# Minibinder design against ribosomal protein uS5

The target was the bacterial small ribosomal subunit protein uS5.

Target sequence: MKVRRVARVVSGGRRFSFSVALVAGDRNGRVSVGVGKAGDTALAIEKALNQAKRAMIRVNLTDKKSIAHETFAKFKAAQVTLRPAAGRGLVAGSATRVVLSLAGIHDVNAKVVSRSKDKLNIARATVLALSDLQTRTKKPPVETK

Starting binder: NEEKDEAEKKELEKVFLESAEKYVEKYVPKKKRKEFMESARDVMKTAVEMILKKPATLEENKAQARKAFLILAKNARIFPPVRLLN

Predicted complex (target, then binder):
Amino acid sequence: MKVRRVARVVSGGRRFSFSVALVAGDRNGRVSVGVGKAGDTALAIEKALNQAKRAMIRVNLTDKKSIAHETFAKFKAAQVTLRPAAGRGLVAGSATRVVLSLAGIHDVNAKVVSRSKDKLNIARATVLALSDLQTRTKKPPVETK
Amino acid sequence: NEEKDEAEKKELEKVFLESAEKYVEKYVPKKKRKEFMESARDVMKTAVEMILKKPATLEENKAQARKAFLILAKNARIFPPVRLLN
């Protein structure tokens, strides 16, 4: 979980600002990412939750709670590939695992193919990759470095 | 000093978890309690670390921990588990 604290001094006072990023999901195909910023931890969490509620997607899962085909997405510098992994369980790390777990997804291999370590961007890229599964069957792009 | 910081962290974790246990016993169906508490514990660690980064008294920090839990609890009634992303 990435927590950013910003302190600045203005006319004899201090101001703190917190940035919260979170993943929300129902473990049954719905998942989202939300971000909130406030001077108060609880308020930052509330703002992030409200954004996540508005951004919920519904993932087209197979009957076995997996994905039907390979998918790839990019968000800023983060690039993520998801592949079906029957019988292997959830093979994922970092923010990809958080997203897939809260979406209730099993038997998927997730790979961060970019050098980016930004957990928020990785989570957003993962959500984008999952949303491609909603619209049609397509051949995933071949990406590697 | 480090002993005081660790003691305060444990106290805030205790306050957060006590709030969660009272809430789950009263409002969460038995079938969902394990999942709810797993989500609450995951969020607690990050939330307490965030609270401790701001200079504040112990009592202000306890109030923030209770408030953070209540916000999460209200949203768990609407939709399912949340993980703070770091």

All structures and binding outcomes here were predictions, with no experimental measurements behind them.

## The binder's strand and tail

In trial 1, modelled binding after R83Q stayed about level with that of the starting design, which remained the running best. On the binder's strand, Gln83 kept arginine's backbone hydrogen bond to target Val23 and its contact with Val98, but not with Leu102. The positive charge appeared dispensable.

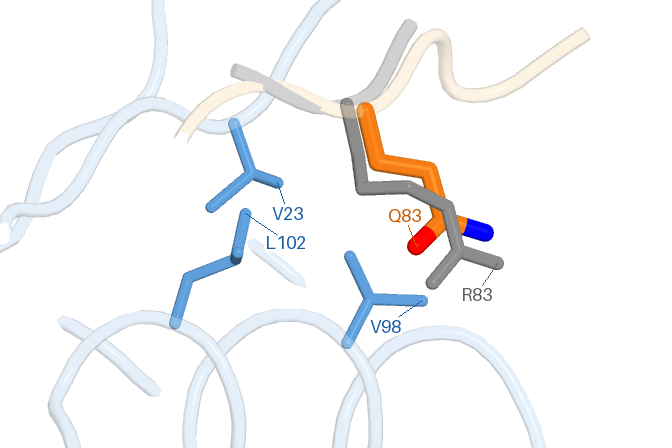
R83Q beside target Val23, Val98 and Leu102, with the old side chain gray, the new one orange and target residues blue. Dashes in these pictures mark polar contacts in a single prediction; the text goes by what most predictions agree on, which may be fewer bonds.

The T46I, Q64N and N86V variant of trial 2 had lower predicted affinity than the running best. Binder Gln64 had hydrogen-bonded to target Asp40 and Ala42, and the terminal Asn86 to target Met1 and Lys2, while binder Thr46 had no stable partner. The variant could not be placed reliably, so its contacts offered no explanation.

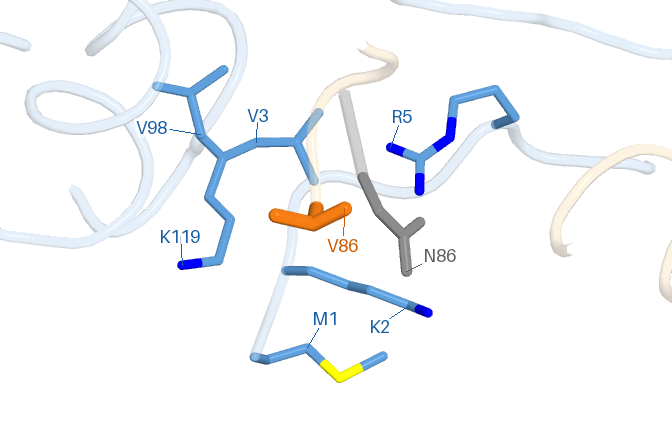
N86V near target Met1, Lys2 and Lys119.

As a result of P81A in trial 3, predicted affinity increased greatly, and the variant became the running best. Binder Ala81 kept the backbone hydrogen bond to target Gly25 and lay against Leu102, whereas proline had met Arg27. Alanine supplies a backbone NH and lacks proline's ring constraint, which may have eased strand pairing.

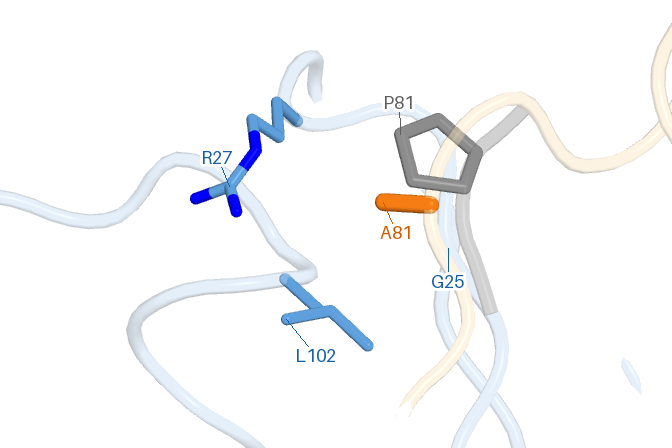
P81A with target Gly25, Arg27 and Leu102.

## The helices and the adjoining strand

Trial 4 assessed D42E and A47M. The computed verdict was a gain, and both helix 2 mutations were carried forward. Binder position 42 made no lasting target contact either way, and Met47 only grazed target Thr41 and Ile45, as alanine had. The contacts did not explain the improvement.

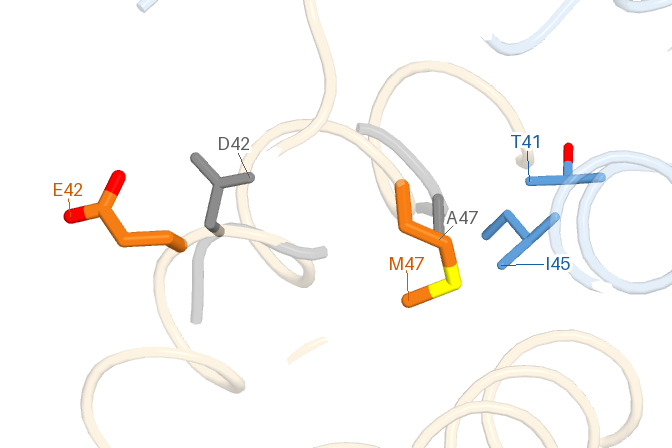
A47M and D42E with target Thr41 and Ile45.

Trial 5 brought K67N and P80T. They hurt predicted binding badly. The shorter binder Asn67 scarcely reached target Ala42, where lysine had rested. Binder Thr80 kept proline's contact with target Asp26 and added hydrogen bonds to the backbone of Gly25 and Asp26. Lost helix packing or a less rigid loop may have outweighed those bonds.

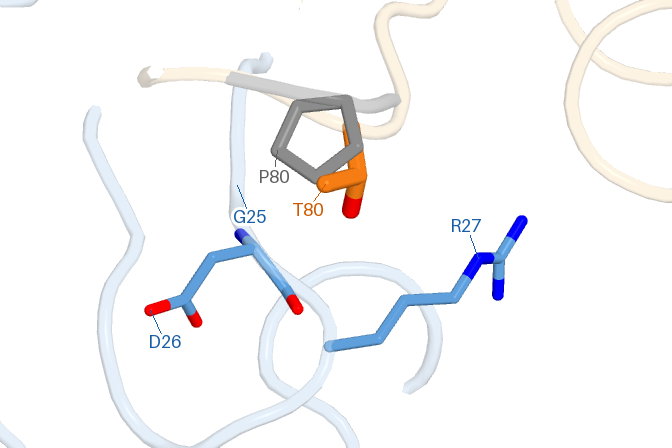
P80T beside target Gly25, Asp26 and Arg27.

Per the model, binding after K53M and Q64W in trial 6 moved sharply downward. Binder Met53 only brushed target Arg5, which lysine had packed against. Binder Trp64 lost glutamine's hydrogen bonds to target Asp40 and the Ala42 backbone. A bulky ring probably suited that polar site poorly, though its effect was not isolated.

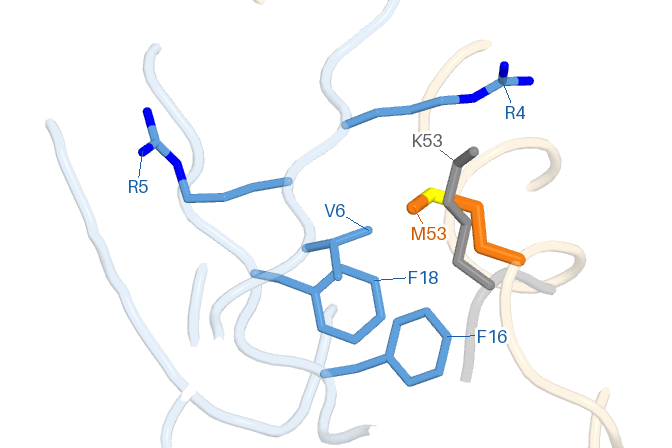
K53M near target Arg5, Val6 and Phe18.

For the P80N and L84E variant of trial 7, expected affinity was far below that of the running best. The binder shifted, with Asn80 largely losing contact with target Asp26, and Glu84 with target Leu22. Placing a charge against that hydrophobic leucine was one plausible cost.

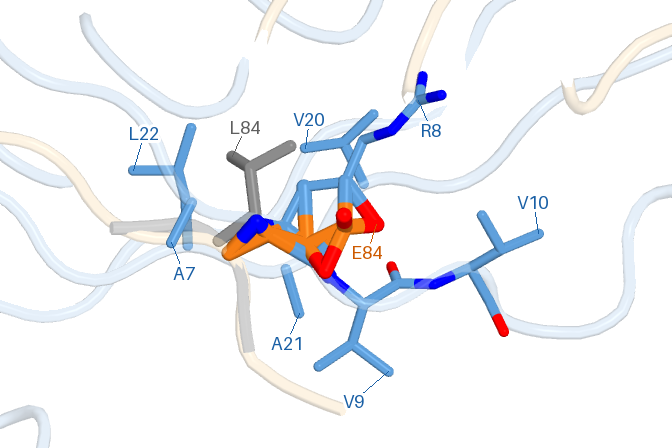
L84E with target Val20, Ala21 and Leu22.

With R83M in trial 8, computed affinity decreased. Binder Met83 kept the backbone bond to target Val23 and the packing against Val98 and Leu102, and removed a like charge near target Arg27. These local contacts did not account for the loss, although binder Met50 also came away from target Phe18 and Thr41.

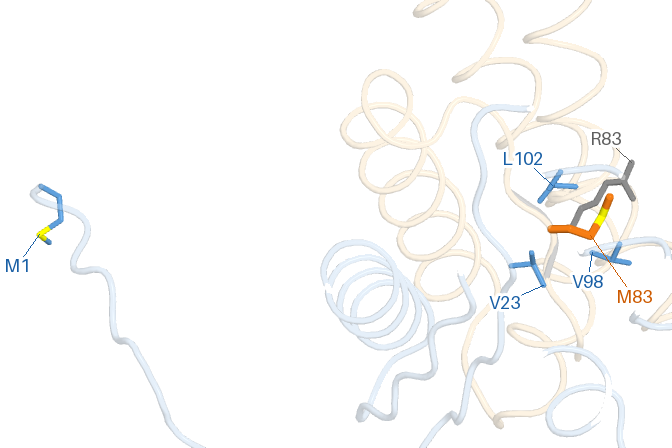
R83M beside target Val23, Val98 and Leu102.

## The face of helix 2

Trial 9 tested M50V, and the predicted verdict was a loss. Binder Met50 had spanned target Phe18, Val20 and Thr41, whereas valine met Val3 and Thr41. Short, branched and less suited to a helix, valine probably fitted this largely hydrophobic patch less well. The salt bridge from binder Glu35 to target Arg27 also disappeared.

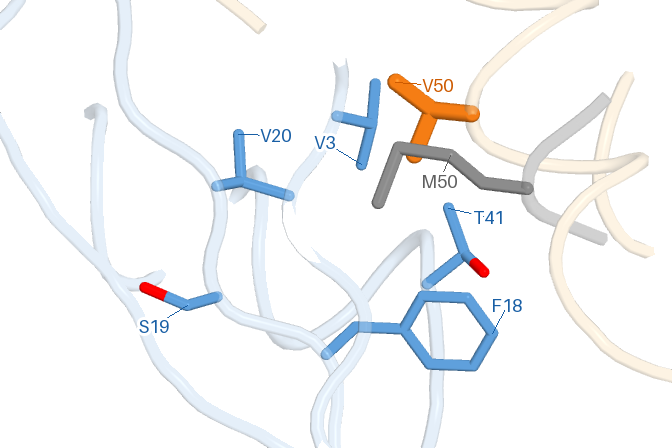
M50V among target Val3, Phe18, Val20 and Thr41.

Next came T46F and E49W in trial 10. They greatly weakened modelled binding. Binder Thr46 had only skimmed target Val3; Phe46 reached target Val20, while binder Met50 lost that contact, suggesting competition for space. Binder Trp49, like the glutamate before it, found no stable partner on the target.

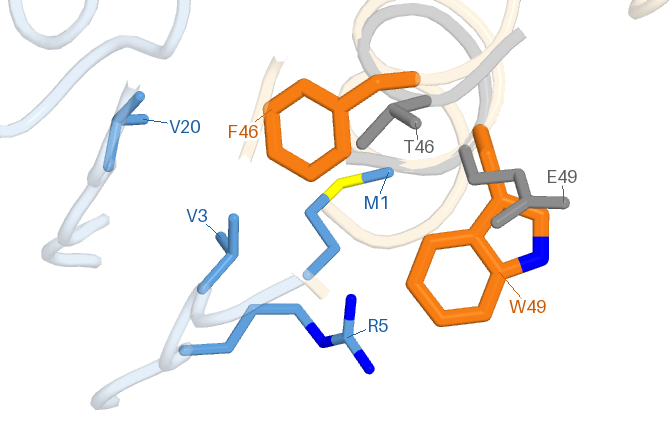
T46F and E49W with target Val3, Arg5 and Val20.

After M50Y and K67I in trial 11, predicted binding fell steeply. Binder Tyr50 retained target Val20 and Thr41 but missed Phe18, as valine had, while binder Ile67 still met target Ala42. Methionine's flexibility may have mattered, but the paired mutations left the cause open.

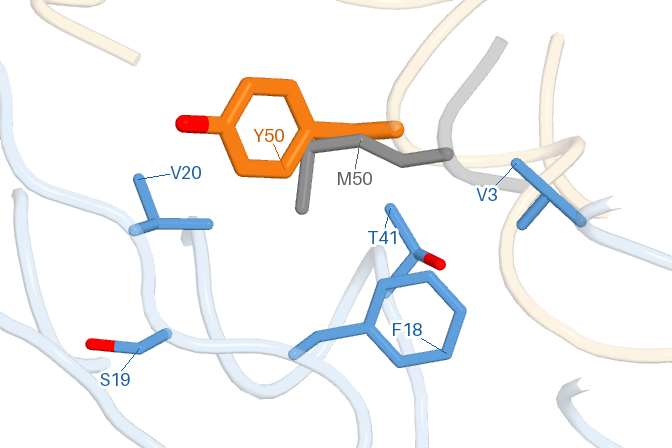
M50Y near target Phe18, Val20 and Thr41.

The K54L and Q64F variant of trial 12 was predicted to bind far more weakly than the running best. Binder Leu54 kept target Phe18 but gave up Phe16 and the hydrogen bond to the Gly39 backbone. Binder Phe64 lost glutamine's bonds to target Asp40 and Ala42. Neither hydrophobic side chain could replace those polar links, a likely reason for the drop.

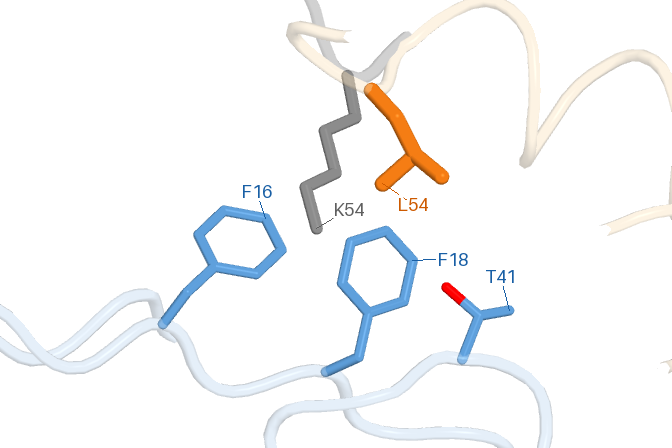
K54L with target Phe16, Phe18 and Thr41, the old binder overlaid on the new pose.

## The strand and its flanking loops

Following L72Y and N86Q in trial 13, computed affinity decreased greatly. Binder Tyr72 lost leucine's light contact with target Ile45 and Leu49. At the binder's tail, Gln86 made only glancing contacts, where asparagine had packed against target Met1 and Lys2 and bonded to the Lys2 backbone. Either mutation could have been responsible.

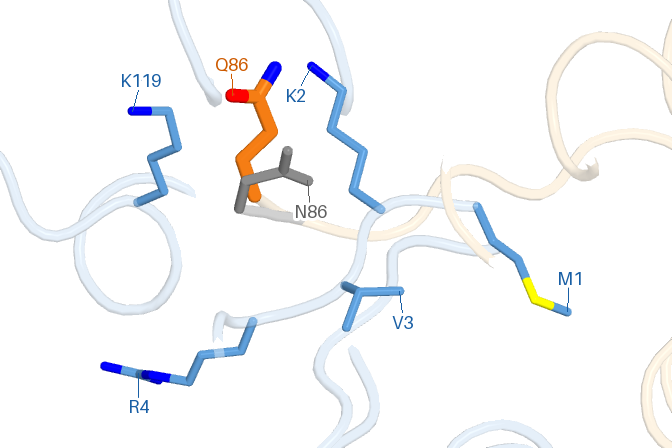
N86Q near target Met1, Lys2, Val3, Arg4 and Lys119.

Trial 14 combined P80H, A81I and L84Y. The modelled verdict was a large loss. Binder His80 left target Asp26, Ile81 lost the backbone bond to target Gly25, and Tyr84 no longer rested on target Leu22. Together, the bulkier side chains seemed to keep the strand from seating.

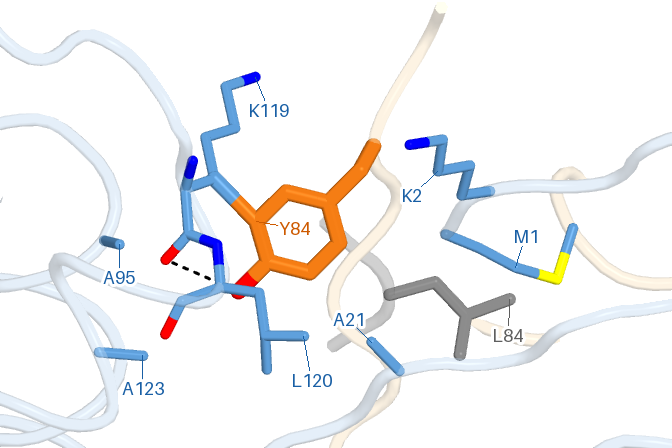
L84Y with target Met1, Ala21 and Lys119, the old binder overlaid on the new pose.

Trial 15 introduced R83V and L85F. They left predicted binding about the same and were not kept. Binder Val83 preserved the contacts with target Val23, Val98 and Leu102. Binder Phe85 lost target Leu22 but extended to Ala95, Val98, Lys119, Leu120 and Ala123. The wider footprint brought the pair no net benefit.

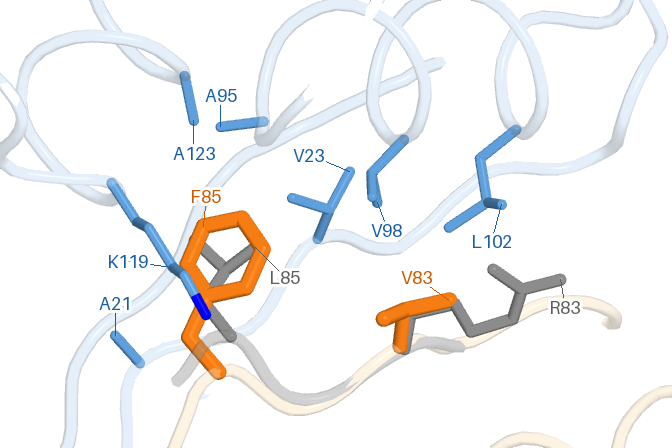
L85F and R83V among target Ala21, Val23, Val98, Leu102 and Lys119.

## The helix junction and position 83

Per the model, binding after P55G and A63E in trial 16 moved upward, and both mutations joined the running best. Binder Gly55 gave up proline's contact with target Phe16, and binder position 63 had no steady partner before or after. Glycine may have relaxed the loop between the helices, but the direct contacts did not explain the gain.

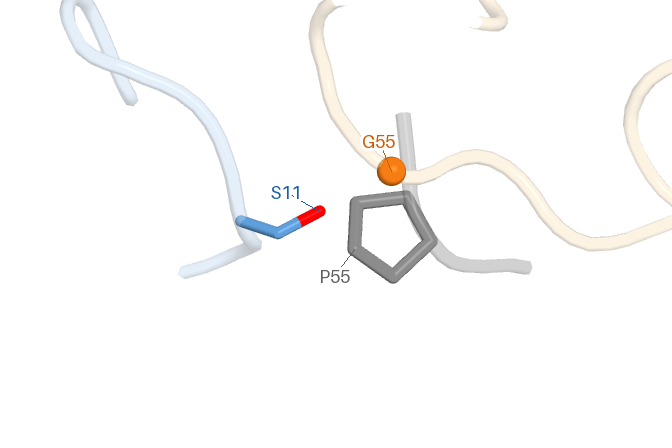
P55G with target Ser11, the old binder overlaid on the new pose.

The E49R, I51M and R83Q variant of trial 17 had higher predicted affinity and became the running best. Binder Met51 packed against target Phe18 and Thr41, where isoleucine had only grazed Thr41. Binder Arg49 stayed clear of the target, and Gln83 kept target Val23 and Val98. Methionine's longer reach was a plausible contributor, though no variant isolated it.

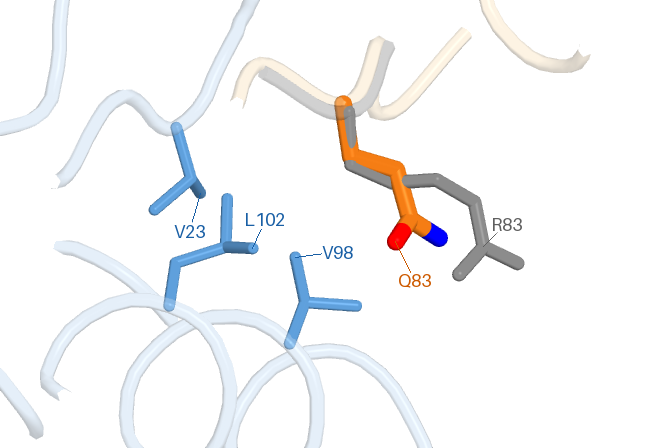
R83Q beside target Val23, Val98 and Leu102.

With Q83V in trial 18, computed affinity held roughly steady, and the running best was unchanged. Binder Val83 kept the backbone bond to target Val23 and the contact with Val98, and added Leu102. As in trial 1, contact with Leu102 from this position seemed to matter little.

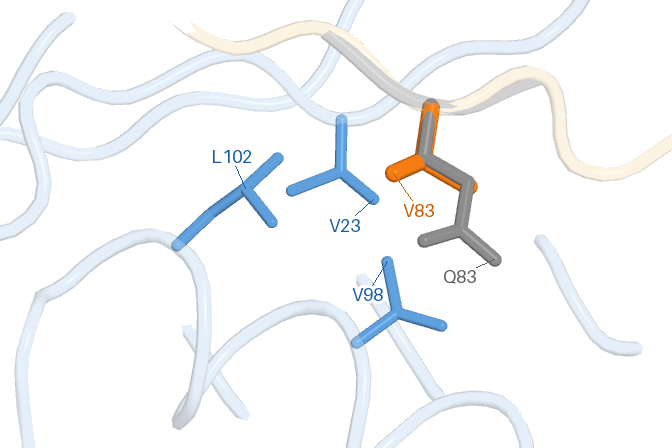
Q83V beside target Val23, Val98 and Leu102.

## The whole interface

The best design came from trial 17 and was predicted to bind far better than the start, with a confidently modelled interface. It carried D42E, A47M, E49R, I51M, P55G, A63E, P81A and R83Q.

Final binder: NEEKDEAEKKELEKVFLESAEKYVEKYVPKKKRKEFMESAREVMKTMVRMMLKKGATLEENKEQARKAFLILAKNARIFPAVQLLN

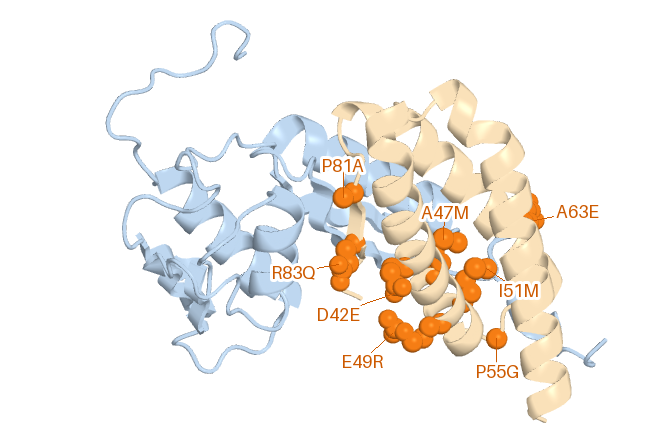
The final complex, with the target pale blue, the binder pale orange and side chains that differ from the start as orange spheres.

The predictions favored a binder strand paired through its backbone with target Ala21, Val23 and Gly25. Alanine in place of proline at binder position 81 was the only gain traced to a single mutation. Hydrophobic binder residues supported the pairing: Phe79 against target Ala24 and Met56, Val82 and Leu84 against target Leu22, and Leu85 against target Val23. Binder position 83 accepted arginine, glutamine or valine, while methionine fared worse.

On the binder's helices, the predictions favored polar Gln64 bonding around target Asp40, and the long side chain of Lys54 across target Phe16 and Phe18. Flexible Met47 and Met51 covered target Thr41. Methionine also outperformed valine at binder position 50, although it was no longer a steady contact in the final complex.

Changes to avoid included aromatics at binder position 64, charge or a bulky ring at 84, and replacement of Pro80, Lys67 or Asn86. Each appeared only alongside other mutations in variants with weaker predicted binding, so their individual costs remained uncertain.